Target: DUF732 domain-containing protein from Mycobacterium

Target sequence: MFHFVTTIKGAAIALAVSGIAATALGNTASAHADESTYLSLVHSRDIAAPDPTLISLGYQVCADARAHTPKDNTVQTIDQQAQISDPIEAMFVYNAALINLCPGVQPGP

Starting minibinder sequence: DKKEEKKEYLKEMKKLLKKLAKKLKDNGEYKAFYQIAAKYIDDVKEIEDSSDPRLSTLKYFLQFLAEEAKDDKEIRDVIPELNIVIKKLMQ

Co-folded model of the target and the binder:
């Protein structure tokens, strides 16, 4: 019956600390979003998923990483939705997306 | 002065990135990695702060590339040199 202080720590509040977010970049995430290089990298691995699926999953990587979703959870989502049987290839997509679609975002834990 | 020291590390980073890019260009399987490295070569002159997010992204890119090219001696040998310079720049 006793209650205690809410321990909700807004770790996701890290977004509020981007003090130079209003920098000259203007298009912070999208200025560095290079879908062409991302797809070129993924295509080097013979991943059969259609490009629109790969692009959607790539931005899912970015959203998950910003939310501090564990990397392995996001890799599993890629595995399932791109129908990749090899988790190494799903990890490759994760890395390719992070570097090309949201540079500066840290990978999930 | 620390600002002058950082400029010297940036010059070294650019030199090593060009060396890496040349080795990546020679192998068609690394074409997309070459394109990424080439973009960092162009960006080096704009990095003036140890907290620049491009430094952390480059560090992650090199980690990714090291796993992909672990059996390629020429690529593998350049990455540790780059990691040392990046560590100095992030200090």
């Amino acid at each position: 019956m006793f209650h205690f202080v809410t321990t909700i720590k807004g770790a996701a509040i890290a977004l509020a600390v981007s003090g130079i977010a209003a920098t000259a970049l203007g298009n912070t995430a999208s200025a560095h979003a290079d879908e062409s290089t991302y797809l070129s990298l993924v295509h080097s691995r013979d991943i059969a998923a259609p490009d629109p699926t790969l692009i959607s999953l790539g931005y899912q990587v970015c959203a998950d990483a910003r939310a501090h979703t564990p990397k392995d959870n996001t890799v599993q989502t890629i595995d399932q939705q791109a129908q990749i049987s090899d988790p190494i290839e799903a990890m490759f997509v994760y890395n390719a997306a992070l570097i090309n679609l949201c540079p500066g975002v840290q990978p999930g834990p | 002065d620390k600002k002058e020291e950082k400029k010297e590390y940036l010059k070294e980073m650019k030199k090593l990135l060009k060396k890496l890019a040349k080795k990546l260009k020679d192998n068609g399987e690394y074409k997309a990695f070459y394109q990424i490295a080439a973009k960092y070569i162009d960006d080096v002159k704009e990095i003036e702060d140890s907290s620049d997010p491009r430094l952390s992204t480059l560090k992650y890119f090199l980690q990714f590339l090291a796993e992909e090219a672990k059996d390629d001696k020429e690529i593998r040998d350049v990455i540790p040199e780059l990691n040392i310079v990046i560590k100095k720049l992030m200090q």

All structures and changes in binding described here were predicted, not measured.

## Mutant 1

Once p.Ile36Met+p.Tyr60Asp was introduced into the binder, the predicted interaction weakened sharply. Ile36 had rested against target Thr37 and Ile99, while Tyr60 had hydrogen-bonded to target Lys71 and Asn95 and lain against Asn95, Leu98, Ile99 and Pro107. The mutant could not be placed reliably. A short, charged aspartate probably suited that largely nonpolar patch poorly, although neither mutation was tested alone. The starting design remained the incumbent.

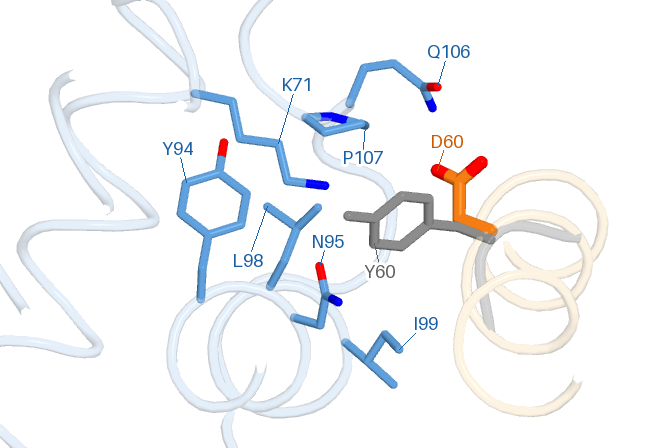
Binder p.Tyr60Asp on the earlier pose, old side chain gray and new orange, with target residues including Lys71, Asn95 and Ile99 in blue. Each close-up shows one of several predicted models, with close polar atoms joined by dashes; the text goes by what most predictions agree on, which may be fewer bonds.

## Mutant 2

Given p.Lys39Arg, the model expected diminished binding. Arginine kept the lysine's salt bridge to target Asp34 and added a hydrogen bond to target Asn100, so the contacts did not explain the loss. The binder kept Lys39.

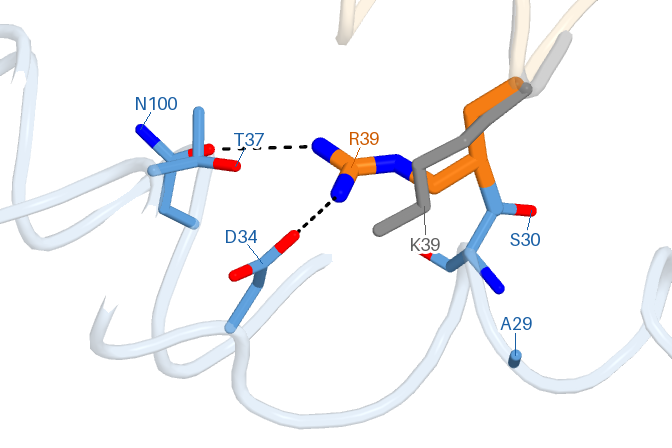
Binder p.Lys39Arg near target Asp34, Thr37 and Asn100, with the old binder laid onto the new pose.

## Mutant 3

With the incumbent as the baseline, p.Ser56Ala+p.Phe64Ile greatly lowered predicted affinity and was dropped. Ser56 had only grazed target Gly104 and Gln106, whereas Phe64 had sat against target Phe92, Asn95 and Ala96. No dependable complex emerged. Losing the aromatic ring from binder helix 3 seemed the likelier cause, but this was not isolated.

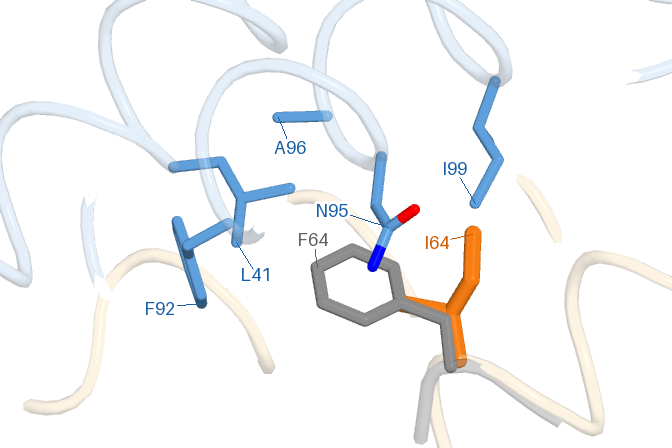
Binder p.Phe64Ile on the earlier pose, beside target Phe92, Asn95 and Ala96.

## Mutant 4

The computed effect of p.Ile36Lys+p.Phe64Thr on binding was a large reduction, and the incumbent stood. Ile36 in helix 2 and Phe64 in helix 3 had covered nonpolar surface that included target Ile99 and Phe92. The new contacts were uncertain, but a charged lysine and a small, polar threonine would plausibly bury that surface less well.

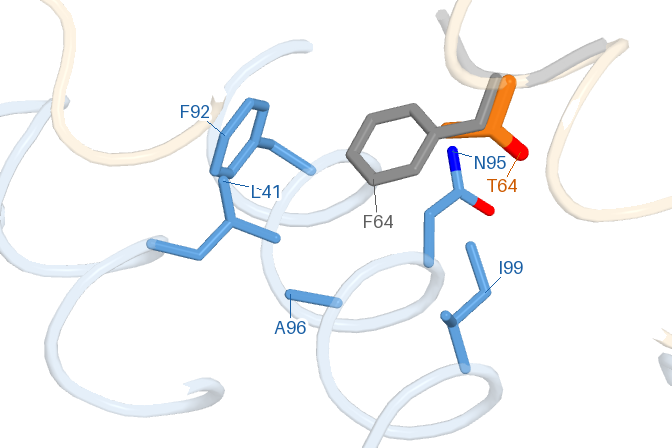
Binder p.Phe64Thr on the earlier pose, facing target Leu41, Phe92 and Ile99.

## Mutant 5

In terms of predicted binding, p.Ala32Val+p.Pro53Gly was an improvement, and this mutant became the incumbent. Val32 in helix 2 met target Ser40 and Leu41 as alanine had, perhaps filling the space more fully. Binder loop position 53 brushed target Gly104 both before and after, while binder Ile36 lost its contact with target Ile99. The gain could not be assigned to either mutation alone.

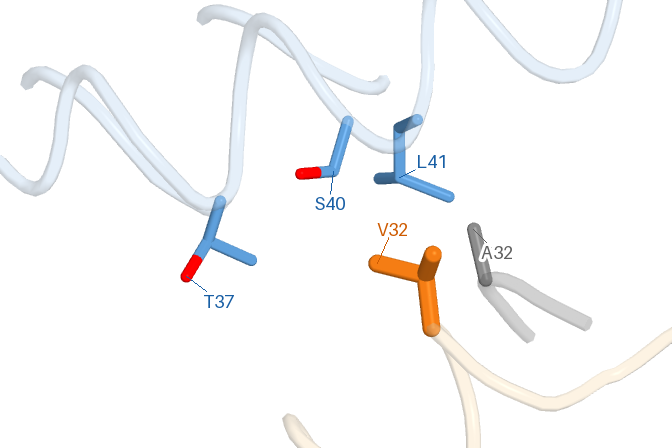
Binder p.Ala32Val with target Thr37, Ser40 and Leu41.

## Mutant 6

With p.Glu8Gly+p.Ser56Gly in place, the incumbent was predicted to be outperformed, and both mutations were carried forward. Position 8 in binder helix 1 had no lasting target contact in either form, and position 56 in helix 3 still only skimmed target Gln106. Nearby, the binder gained a backbone hydrogen bond from Gly53 to target Gln106 and packing between Arg54 and target Pro103. Glycine at 56 may have let the start of helix 3 settle against this target loop, though its contribution was not separated.

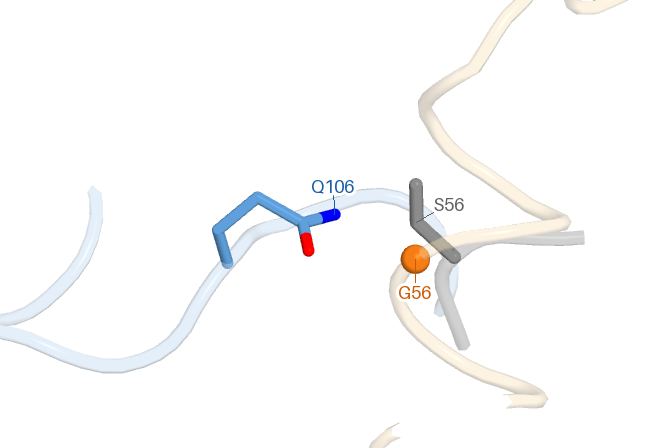
Binder p.Ser56Gly next to target Gln106.

## Mutant 7

Once p.Tyr60Phe+p.Glu68Leu was introduced, the modelled interaction became much weaker, and the pair was discarded. Phenylalanine lacked the hydroxyl with which Tyr60 could hydrogen-bond to target Lys71 and Asn95, and leucine could not replace the salt bridge from Glu68 to target Arg45. The mutant had no trustworthy placement, but the result suggested that nonpolar bulk could not stand in for both polar groups.

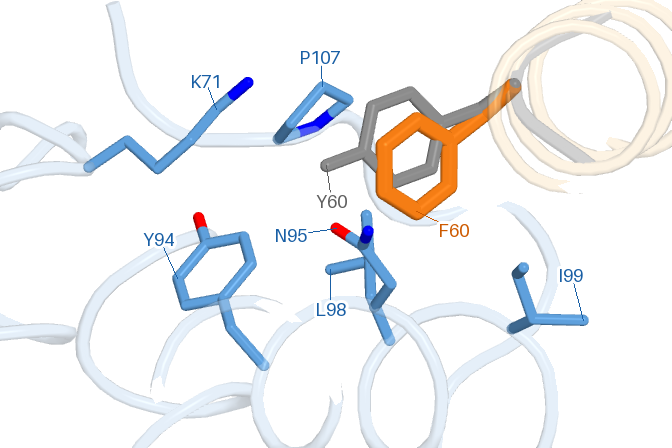
Binder p.Tyr60Phe on the earlier pose, among target Lys71, Asn95, Leu98 and Pro107.

## Mutant 8

Given p.Val32Leu+p.Phe64Asp, the model expected greatly diminished binding, so the incumbent stayed. Val32 had contacted target Ser40 and Leu41, and Phe64 had by now been lying against target Phe92, Asn95 and Ile99. The new arrangement was unresolved. Burying aspartate there was probably costly, and leucine may also have crowded its site.

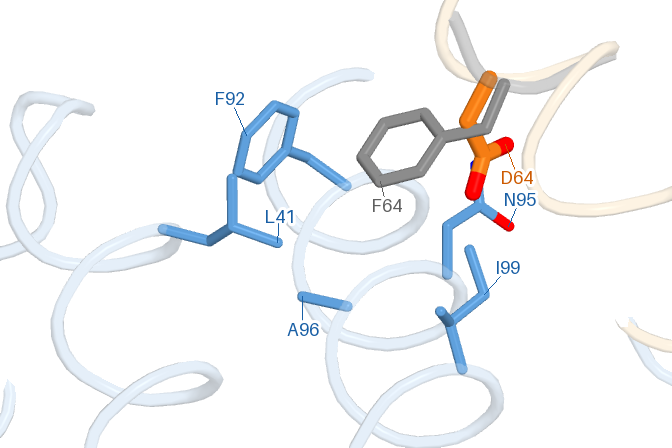
Binder p.Phe64Asp on the earlier pose, near target Phe92, Asn95 and Ile99.

## Mutant 9

Relative to the incumbent, p.Glu68Thr lowered predicted affinity and was not kept. Glu68 in helix 3 had paired with target Arg45 and leaned on target Phe92. The shorter, neutral threonine lost the salt bridge and scarcely reached that ring, and binder Arg54 also lost contact with target Pro103. Both charge and reach appeared to matter.

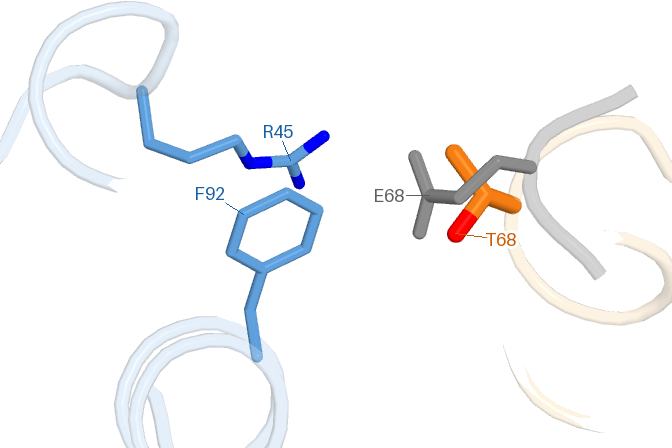
Binder p.Glu68Thr with target Arg45 and Phe92.

## Mutant 10

The effect of p.Ile36Ser+p.Lys39Val on modelled binding was a steep reduction, leaving the incumbent in place. Ile36 had packed against target Thr37, and Lys39 had formed a salt bridge with target Asp34. No reliable pose was found. Helix 2 had given up nonpolar bulk and a complementary charge together, and either loss could have mattered.

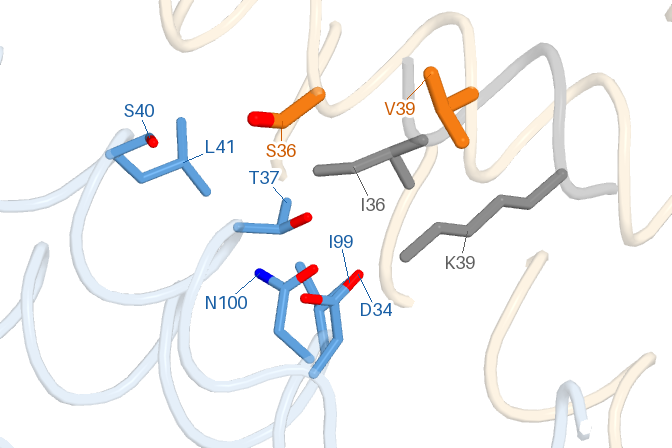
Binder p.Ile36Ser+p.Lys39Val on the earlier pose, opposite target Asp34, Thr37 and Ile99.

## Mutant 11

For predicted binding, p.Arg54His+p.Tyr60Glu was a large step backward and was set aside. Arg54 had touched target Pro103, and Tyr60 had combined hydrogen bonding with packing around target Asn95, Leu98 and Ile99. The mutant's contacts could not be established, but glutamate seemed a poor substitute for the ring.

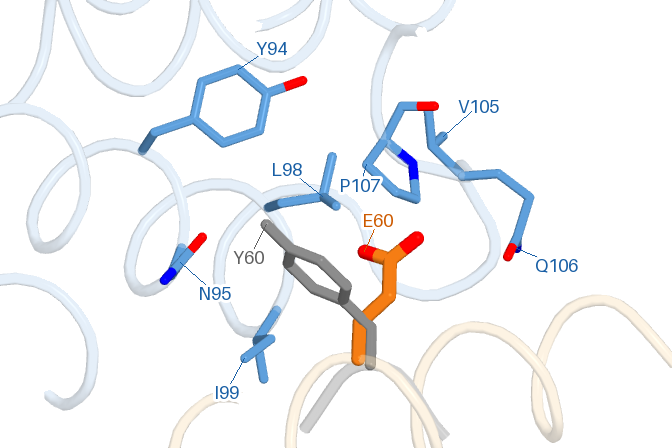
Binder p.Tyr60Glu on the earlier pose, beside target Asn95, Leu98, Ile99 and Pro107.

## Mutant 12

When p.Glu68Trp was tried, the incumbent remained by far the better predicted binder. The mutation removed the charge that had paired with target Arg45, and no convincing complex formed to show tryptophan taking over the contact with target Phe92. The loss exceeded that with threonine, perhaps because the bulky ring was also hard to accommodate.

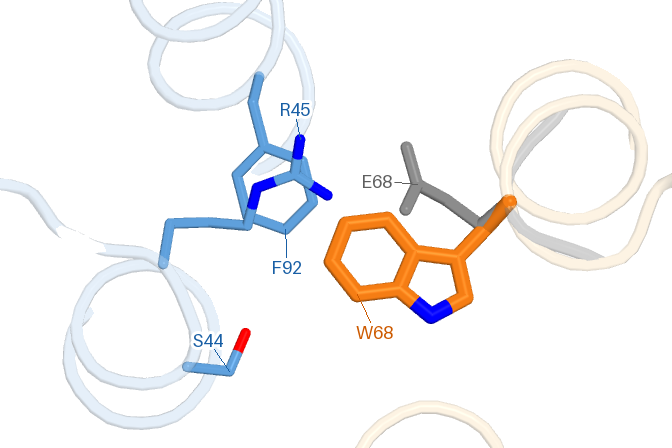
Binder p.Glu68Trp on the earlier pose, near target Ser44, Arg45 and Phe92.

## Mutant 13

Once p.Gln35Pro was introduced, the predicted interaction strengthened, giving a new incumbent. Gln35 in helix 2 had made no stable target contact, and proline only lightly touched target Thr37. Its binder neighbours gained packing: Val32 with target Ser44, Phe33 with target Phe92, and Ile36 with target Ile99. The backbone hydrogen bond from binder Gly53 to target Gln106 was lost. Proline usually disturbs a helix, but here a local adjustment may have seated helix 2 better.

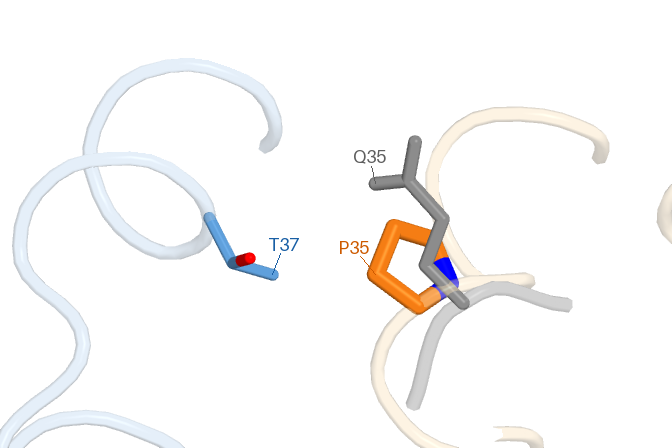
Binder p.Gln35Pro beside target Thr37.

## Mutant 14

Given p.Lys22Glu+p.Ile47Glu, the model expected far poorer binding, and neither mutation was retained. Lys22 in binder helix 1 and Ile47 in helix 2 had made no persistent target contact, and the mutant's placement was uncertain, so contacts offered no explanation. The added negative charge or the loss of a nonpolar side chain might have destabilized the binder's fold.

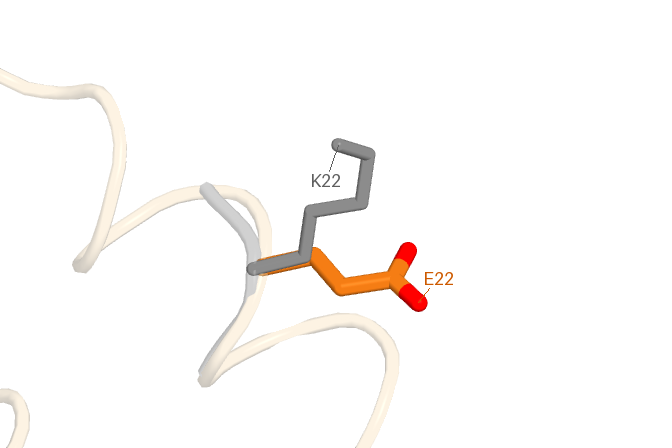
Binder p.Lys22Glu on the earlier pose, with no target residue close enough to draw.

## Mutant 15

Against the incumbent, p.Tyr60Glu alone lowered computed affinity severely and was rejected. Glutamate lay against target Lys71 and formed a salt bridge with it, but lost the tyrosine's contacts with target Asn95, Leu98, Ile99 and Pro107. The binder shifted: its Val32 and Phe33 left target Leu41, its Ile36 moved from target Thr37 to Leu41, and its Lys39 and Tyr40 met target Ile99. The new charge pair apparently could not make up for the lost aromatic packing.

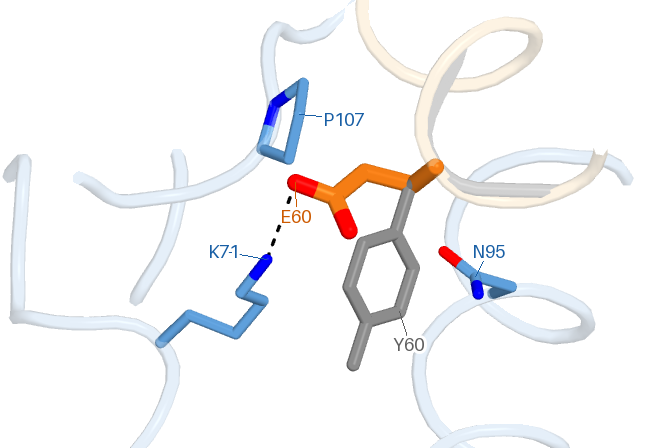
Binder p.Tyr60Glu near target Lys71, Asn95 and Pro107, with the old binder laid onto the new pose.

## Mutant 16

The predicted effect of p.Tyr60Met+p.Phe61Ile on binding was a large reduction, and the incumbent was kept. Both binder rings had rested on target Ile99, with Tyr60 also hydrogen-bonding to target Lys71 and Asn95. The new contacts were undetermined. Hydrophobicity alone seemed insufficient at this pair of positions.

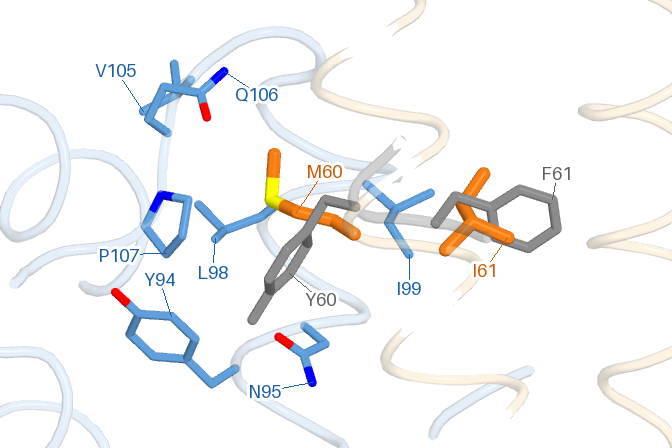
Binder p.Tyr60Met+p.Phe61Ile with target Asn95, Leu98, Ile99 and Pro107.

## Best design

Mutant 13 was the best overall, carrying p.Glu8Gly+p.Ala32Val+p.Gln35Pro+p.Pro53Gly+p.Ser56Gly. It was predicted to bind far better than the starting design, and its interface was modelled with confidence.

Final sequence: DKKEEKKGYLKEMKKLLKKLAKKLKDNGEYKVFYPIAAKYIDDVKEIEDSSDGRLGTLKYFLQFLAEEAKDDKEIRDVIPELNIVIKKLMQ

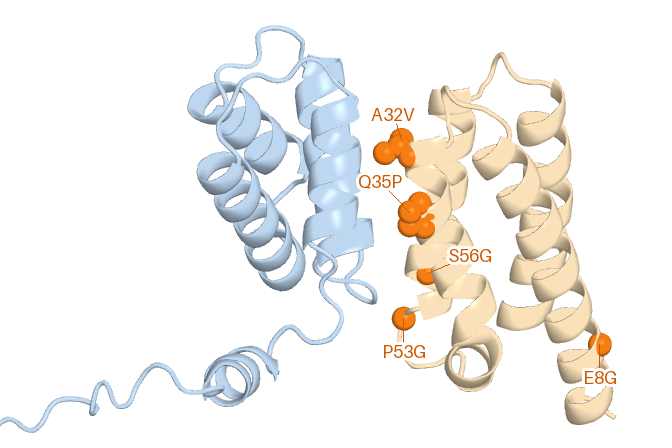
The final complex, target pale blue and binder pale orange, with side chains that differ from the start as orange spheres.

## What the predictions favored

On binder helix 3, the predictions favored an aromatic core. Tyr60 supplied hydrogen bonds to target Lys71 and Asn95 and a ring against target Leu98, Ile99 and Pro107. Phe61 covered target Ile99, and Phe64 covered target Phe92, Asn95 and Ile99. On either side, binder Glu68 paired with target Arg45, and binder Thr57, never varied, hydrogen-bonded to the backbone of target Gly104.

On helix 2, they favored nonpolar Val32, Phe33 and Ile36 over the surface around target Thr37, Leu41, Phe92 and Ile99, with lysine rather than arginine at binder position 39 facing target Asp34. The gains came from outside the aromatic core: Pro35 alone, Val32 with Gly53, and Gly8 with Gly56.

The predictions argued against replacing binder Tyr60, Phe64 or Ile36, especially with charged or small polar residues, although only Tyr60 among these was mutated alone. They also disfavored giving up the flanking salt bridges, and suggested caution with new charges even away from the interface.